Q: What is the target?

A: It is a tail assembly chaperone from Demosthenesvirus, or possibly one domain of it. The structures and binding effects discussed here are all computed, and none has been measured.

Q: The binder is an 86-residue minibinder, and these are the starting sequences.

Target: MPAKDPSRDGLLAKYFVSRIDGKPMGWCFVLEESDPATPSALHAYATAVKDTHPELARDLFIASMKLRTKNVEQAKETSDNDNRV

Starting binder: DIKKKLEIAKEVLKKNANSPDDLIKAYKEVTELMSELFFEAYKSGDSEDKDALYDFADFEGPFLDALLDYLLNGDDDAFLSLIASQ

Modelled complex:
């Protein structure tokens, strides 16, 4: 399958994704912890589904807050280590 | 009481806003508290408690994002602006 051109295209095929239950799936987009935008995306999605999928929204709000806290903690740790100049 | 605990958490964050190390420690404690309170509000089913937690999450998120930008890029404009708006 031809890969998209990363110098031009924003959506790149980086993953093979399937459902654990084996059901057919449509289009999906994968968010990883390493992406600093992931906490904001989780928060927005949790807000969108809080009335229809309240347990999912709860879990995503918690995940978003934990990732944000982890990111600031890691950034401070990196800043302290860069004092070796 | 969830609402009381959230007001205390806000005061802890404001009190520690002048020290990045202290603020990060405070956010770690607040995040664990929020996790516990989310499960408590879900168990009770109280919509006012859930709404208070959603509102606090909307308040907290921009502060953490601005703090991250400050720590990574040295850009404190958004962080100082958010503090001033409180």
């Amino acid at each position: 399958m031809p890969a998209k051109d990363p110098s031009r295209d924003g959506l790149l095929a980086k993953y093979f994704v399937s459902r654990i239950d084996g059901k057919p799936m449509g289009w999906c987009f994968v968010l990883e912890e390493s992406d600093p935008a992931t906490p904001s995306a989780l928060h927005a999605y949790a807000t969108a589904v809080k009335d229809t999928h309240p347990e999912l929204a709860r879990d995503l709000f918690i995940a978003s807050m934990k990732l944000r806290t982890k990111n600031v903690e890691q950034a401070k740790e990196t800043s302290d280590n860069d004092n070796r100049v | 009481d969830i609402k009381k605990k959230l007001e205390i958490a806000k005061e802890v964050l404001k009190k520690n806003a002048n020290s990045p190390d202290d603020l990060i420690k405070a956010y770690k404690e607040v995040t664990e508290l929020m996790s516990e309170l989310f499960f408590e509000a879900y168990k009770s089913g109280d919509s006012e408690d859930k709404d208070a937690l959603y509102d606090f999450a909307d308040f907290e998120g921009p502060f953490l994002d601005a703090l991250l930008d400050y720590l990574l890029n040295g850009d404190d404009d958004a962080f100082l602006s958010l503090i001033a708006s409180q």

Where does it sit?

A: Its second and third helices lie along a helical surface of the target, from Ser40 to Asp80. There the target presents nonpolar Phe61, Ile62, Met65, Val72 and Ala75 among charged residues such as Arg58, Lys66, Arg68, Glu73 and Lys76.

Q: What does the binder mutation S35G do?

A: Ser35, in helix 2, grazes the target's Ile62 and Lys66. The mutant is predicted to bind worse than the start. It has no reliable placement on the target, perhaps because glycine loosens the helix.

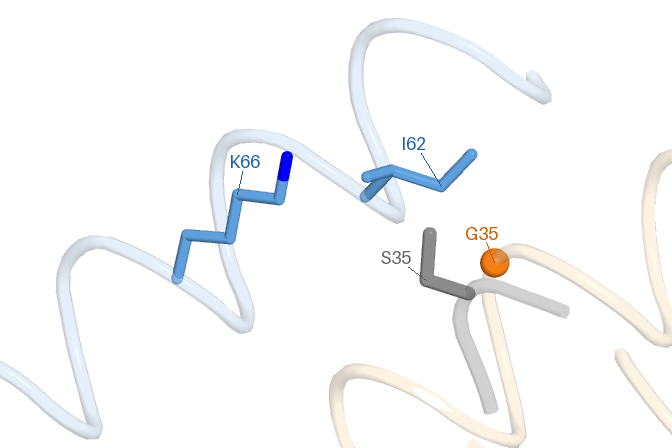
S35G near the target's Ile62 and Lys66, with the old side chain gray, the new one orange and target residues blue. Here and below, any dashes link polar atoms that lie close in one sampled model; the description keeps to bonds found in a majority of the models.

Q: What about F38L, F39Y and L72I together?

A: In helix 2, Phe38 rests against the target's Arg58, Phe61, Ile62 and Met65, and Phe39 against Arg58 and Ile62. Leu72, in helix 3, meets the target's Ala75. The predicted effect is negative. No dependable pose emerges, and the blame cannot be assigned to one mutation.

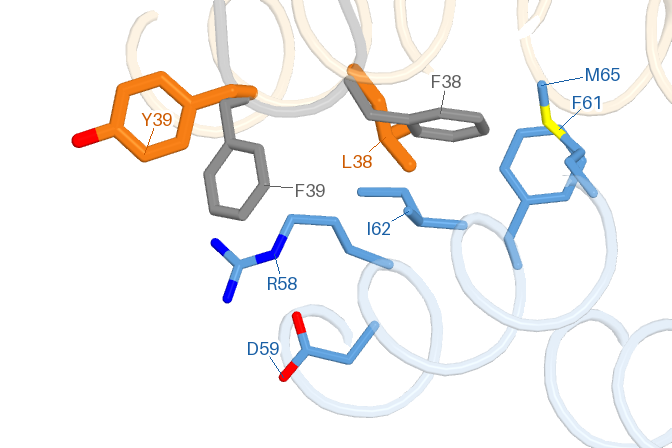
F38L and F39Y with the target's Arg58, Asp59, Phe61, Ile62 and Met65.

Q: Glu60, in binder helix 3, only brushes the target's Met65. What happens with E60L?

A: Predicted binding is about the same. Leucine also just brushes Met65, so it apparently buries little extra surface.

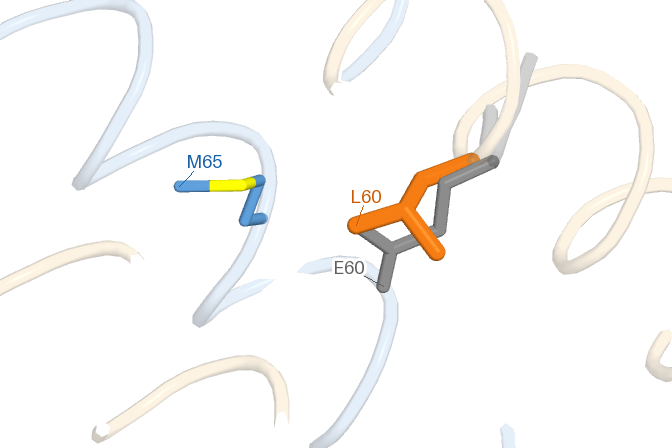
E60L beside the target's Met65.

Q: And L72M, where the binder's leucine meets the target's Ala75?

A: The predicted effect is neutral. Methionine keeps that contact, suggesting that either nonpolar side chain serves. The starting design remains the best so far.

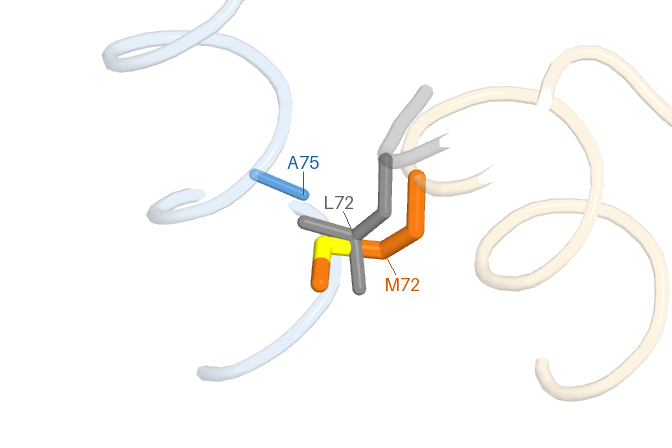
L72M beside the target's Ala75.

Q: How does P20I fare?

A: Pro20, at the start of binder helix 2, hardly reaches the target's Lys76. This mutant is predicted to bind far better. Isoleucine settles against Lys76, probably covering the nonpolar stem of the lysine. It becomes the best design so far.

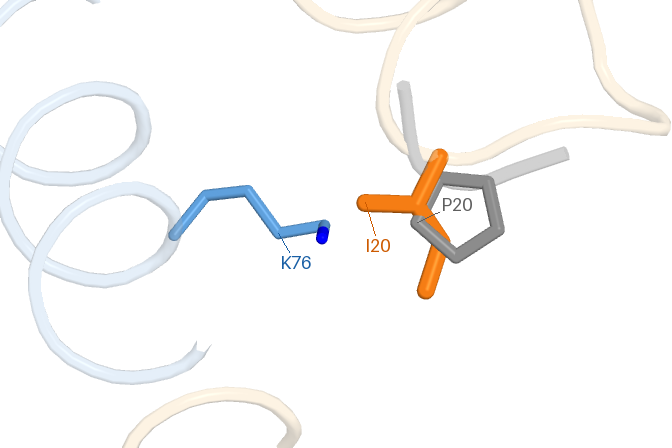
P20I beside the target's Lys76.

Q: With Ile20 in place, binder Ser35 rests against the target's Ile62. What does S35G do here?

A: The predicted effect is negative. Glycine scarcely reaches Ile62. The binder's Tyr27 gains contact with target Met65, and its Met34 with Ile62, but its Lys28 loses packing against target Thr69 and Glu73, and its Thr31 against Met65. Removing the side chain may unsettle how the helix sits.

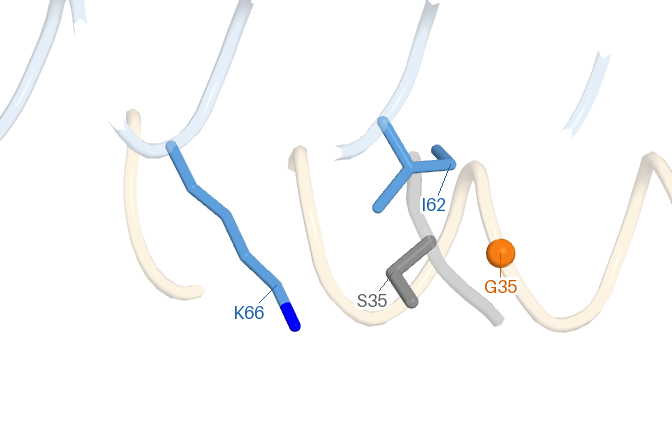
S35G with the target's Ile62 and Lys66.

Q: What about F39Y alone, where the binder's ring lies against the target's Arg58 and Ile62?

A: Predicted binding hardly changes. Tyrosine keeps both contacts and adds a hydrogen bond to the target's Asp59. That bond may only replace ones the groups would make with water.

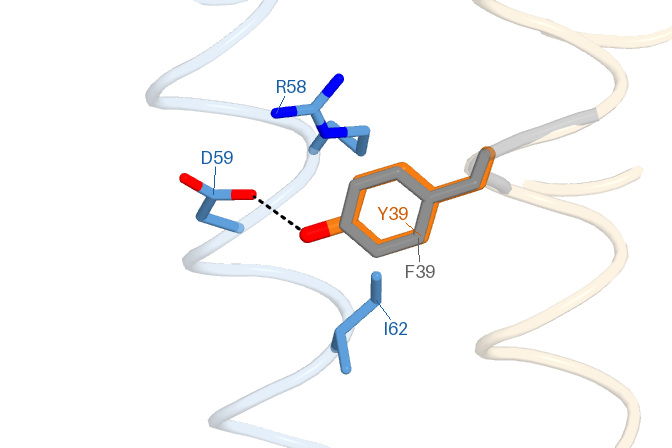
F39Y with the target's Arg58, Asp59 and Ile62.

Q: And F39Y combined with L71V and L72K?

A: Phe39 sits as before. In helix 3, Leu71 touches the target's Val72, Ala75 and Lys76, and Leu72 touches Ala75. The mutant is predicted to bind worse. Tyr39 keeps the ring's contacts, but the shorter Val71 loses Val72, and Lys72 only grazes Ala75. Since F39Y alone is neutral, thinner nonpolar cover from helix 3 is the likely cause.

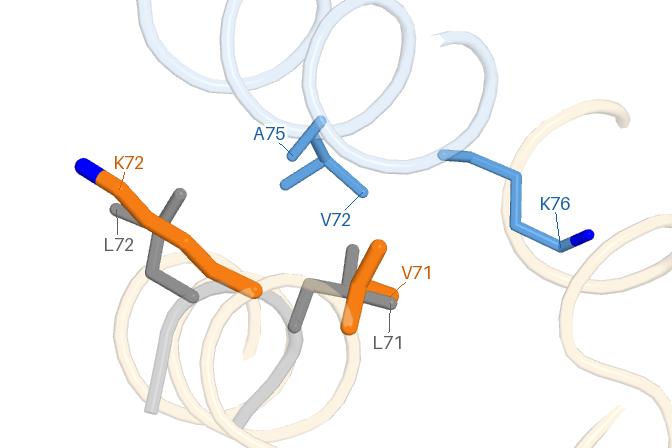
L71V and L72K with the target's Val72, Ala75 and Lys76.

Q: What comes of T31I, Y42I and L68K?

A: In helix 2, Thr31 touches the target's Met65 and Lys66 and hydrogen-bonds to Thr69. Tyr42 lies against target Pro54 and Arg58 and hydrogen-bonds to the Pro54 backbone. In helix 3, Leu68 meets target Asn71 and Val72.

The predicted effect is positive, making this the best design so far. Ile31 contacts the target's Ile62, Met65 and Lys66, Ile42 its Pro54, Glu55 and Arg58, and Lys68 only its Asn71. Binder Glu32 gains a salt bridge with Lys66, and binder Ser35 gains hydrogen bonds to Arg58. The binder's Asp21 is no longer near the like-charged target Asp80, though its Lys28 loses packing against Thr69 and Glu73. Helix 2 may be better seated, but this mutant cannot separate the three mutations.

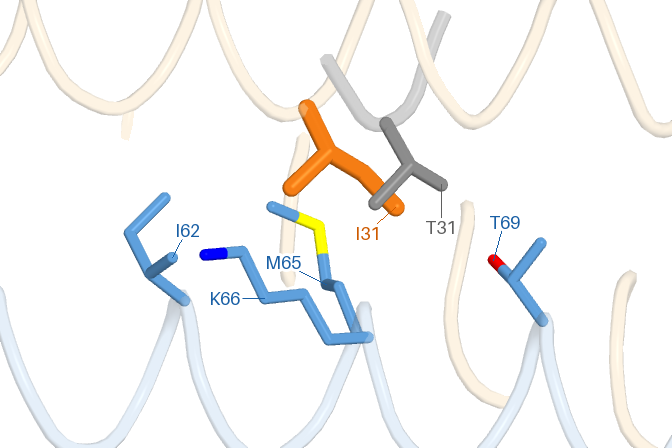
T31I with the target's Ile62, Met65, Lys66 and Thr69.

Q: Met34, in binder helix 2, leans on the target's Met65. What does M34H do?

A: The predicted effect is strongly negative, and no trustworthy pose remains. A rigid, polar ring probably suits this spot against methionine poorly.

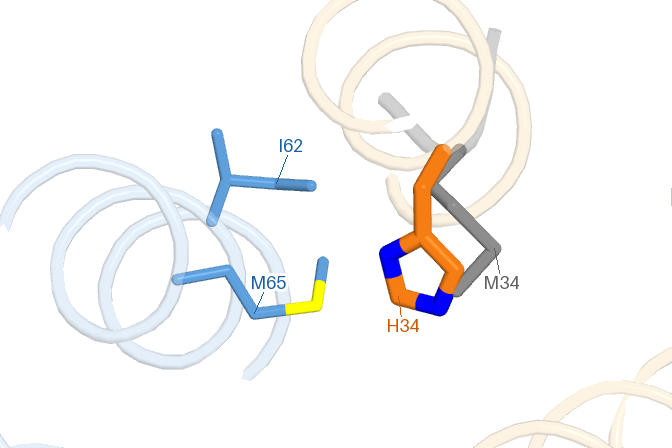
M34H laid onto the earlier design's pose, with the target's Ile62 and Met65.

Q: And F38M?

A: Binder Phe38 now touches the target's Arg58, Phe61 and Ile62. The mutant is predicted to bind better and becomes the best design so far. Methionine keeps those contacts, while Ala57 in binder helix 3 gains one with target Met65. A slimmer, flexible side chain may let the surfaces close together.

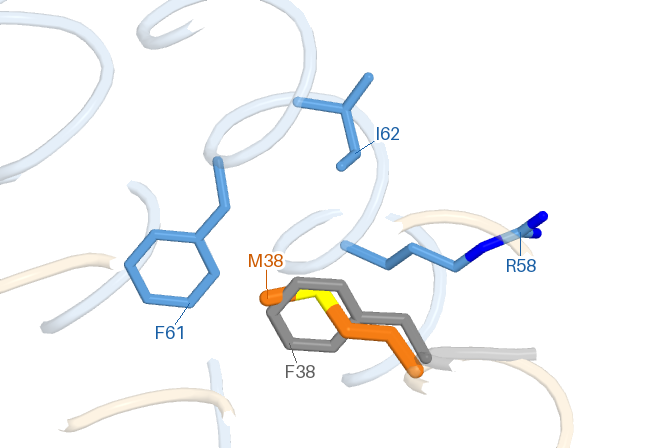
F38M with the target's Arg58, Phe61 and Ile62.

Q: Lys3, in binder helix 1, has no lasting contact with the target. What about K3I?

A: Predicted binding stays about level. Isoleucine makes no steady contact either, so the position seems to lie outside the interface.

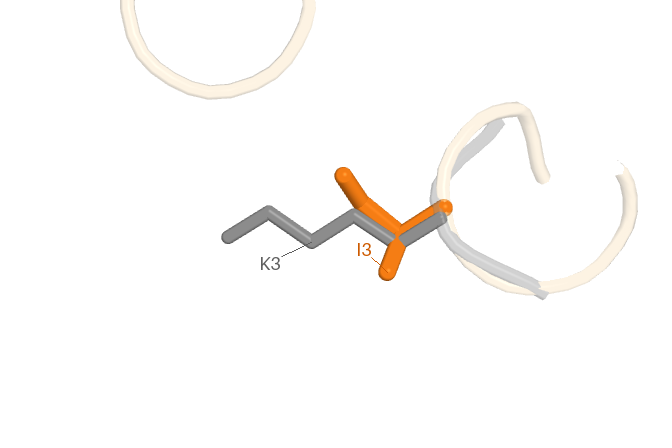
K3I, with no target residue close enough to be drawn.

Q: And K50L, in binder helix 3?

A: That lysine also lacks a steady target partner. The predicted effect is neutral. Leucine finds no partner, so presumably it has nothing to bury against.

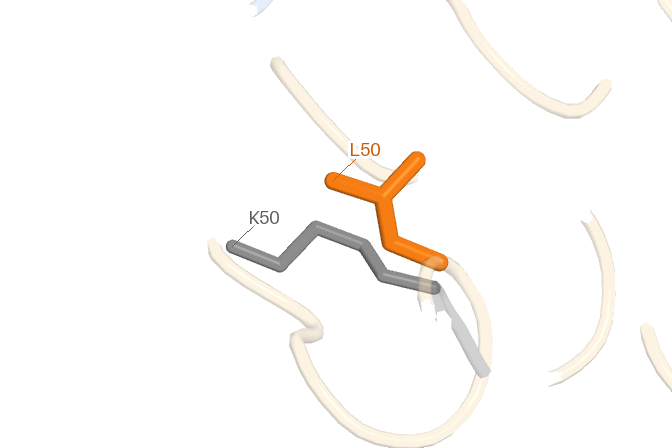
K50L, with no target residue near enough to show.

Q: What does E60L do in the current design?

A: Binder Glu60 now has no persistent target contact. This mutant is predicted to bind worse, even though leucine reaches the target's Met65. The contacts do not explain the loss, and the earlier neutral result suggests that context matters.

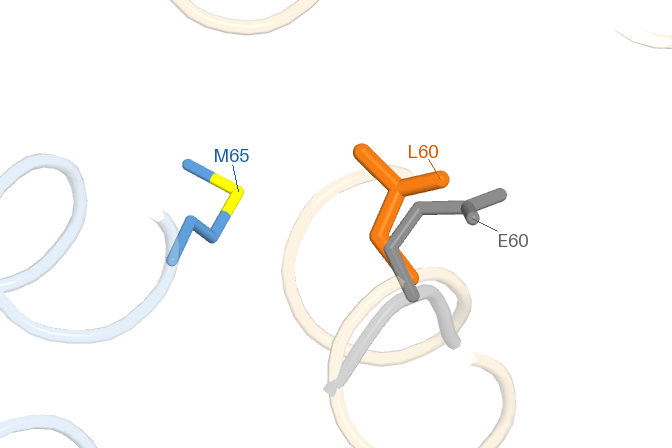
E60L next to the target's Met65.

Q: What about M34H, F39Y and L71V together?

A: The binder's Met34 touches target Met65, its Phe39 touches Arg58, and its Leu71 touches Ala75 and Lys76. The mutant is predicted to bind far worse, with no credible placement. M34H could account for that, since it has the same effect alone.

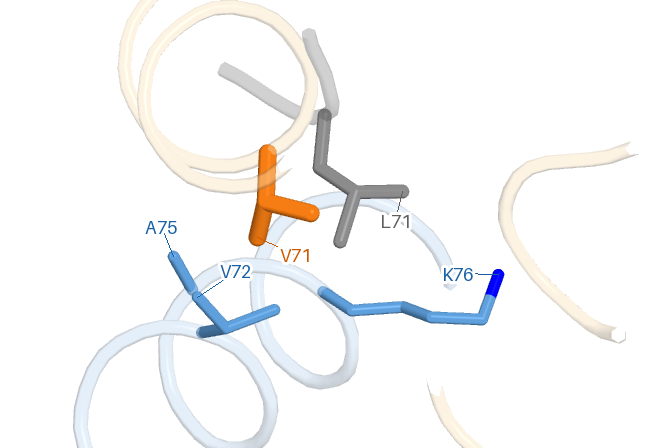
L71V with the target's Val72, Ala75 and Lys76.

Q: Binder Ile31 sits against the target's Ile62, Met65 and Lys66. What happens with I31T?

A: Restoring threonine has a large negative predicted effect. It only skims Met65, and the binder shifts. Its Leu64 gains contact with Met65, but its Ala57 loses that contact and its Tyr54 leaves target Phe61. This isolates Ile31 as important in this design, probably as a nonpolar anchor.

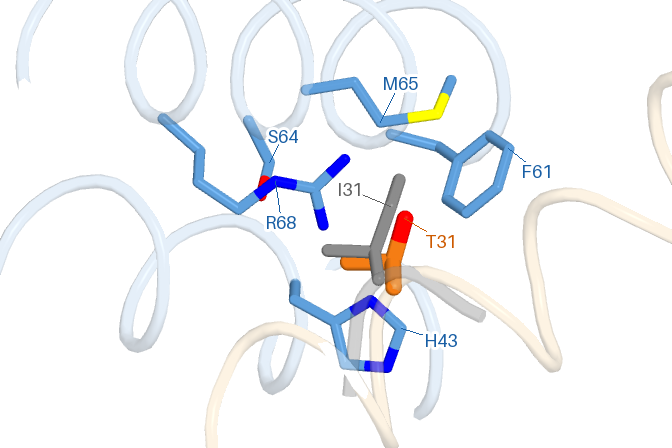
I31T, with the old binder laid onto the new pose, and the target's His43, Phe61, Ser64, Met65 and Arg68.

Q: How about F39Y, G61A and K68L?

A: Phe39 touches the target's Arg58. In helix 3, Gly61 grazes target Arg68, and Lys68 meets Asn71. This combination is predicted to bind far worse. Tyr39 adds contact with target Ile62, Leu68 adds Val72, and Ala61 skims His43 and Arg68. Binder Lys28 regains packing against Glu73, but binder Ile31 loses Ile62 and Ser35 loses its hydrogen bonds to Arg58. Those losses may outweigh the gains, though no single mutation can be blamed.

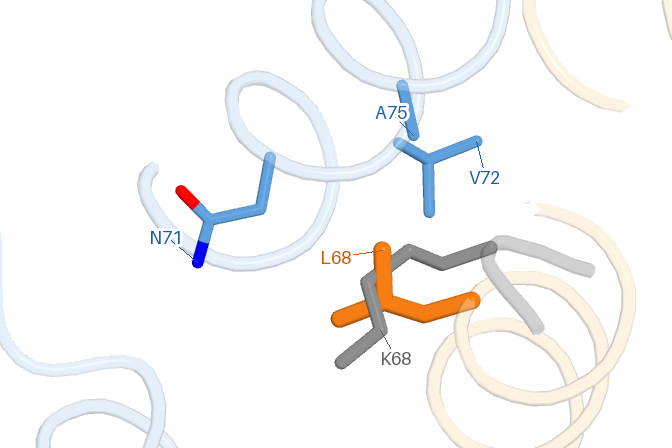
K68L with the target's Asn71, Val72 and Ala75.

Q: Which design is best overall?

A: The one carrying P20I, T31I, F38M, Y42I and L68K. It is predicted to bind far better than the start, with a confidently modelled interface.

Final binder: DIKKKLEIAKEVLKKNANSIDDLIKAYKEVIELMSELMFEAIKSGDSEDKDALYDFADFEGPFLDALKDYLLNGDDDAFLSLIASQ

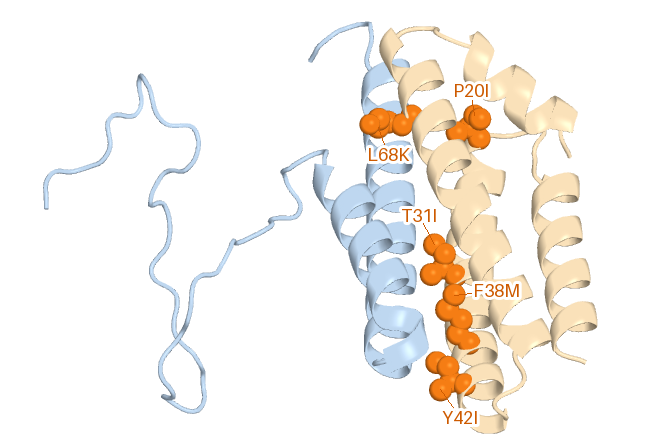
The whole final complex, with the target pale blue, the binder pale orange and side chains that differ from the start as orange spheres.

Q: What does this target want from a binder?

A: The predictions favor nonpolar side chains along binder helix 2: Ile20 against the target's Lys76, Ile31 and Met34 around its Met65, and Met38 against its Arg58, Phe61 and Ile62. In helix 3, they appear to favor Leu71 and leucine or methionine at 72, covering target Ala75. Binder Ile42 and Lys68 belong to the best design, but their individual value is unresolved.

Polar contacts flank this core, with binder Ser35 hydrogen-bonding to target Arg58, and binder Asp21, Lys28, Glu32 and Asp65 pairing with target Lys76, Glu73, Lys66 and Arg68, respectively.

The predictions disfavor glycine at binder position 35, histidine at 34 and a return to threonine at 31. Extra nonpolar bulk at 3, 50 or 60 brings no predicted gain, and neither does a hydroxyl at 39, so a new contact alone is not enough.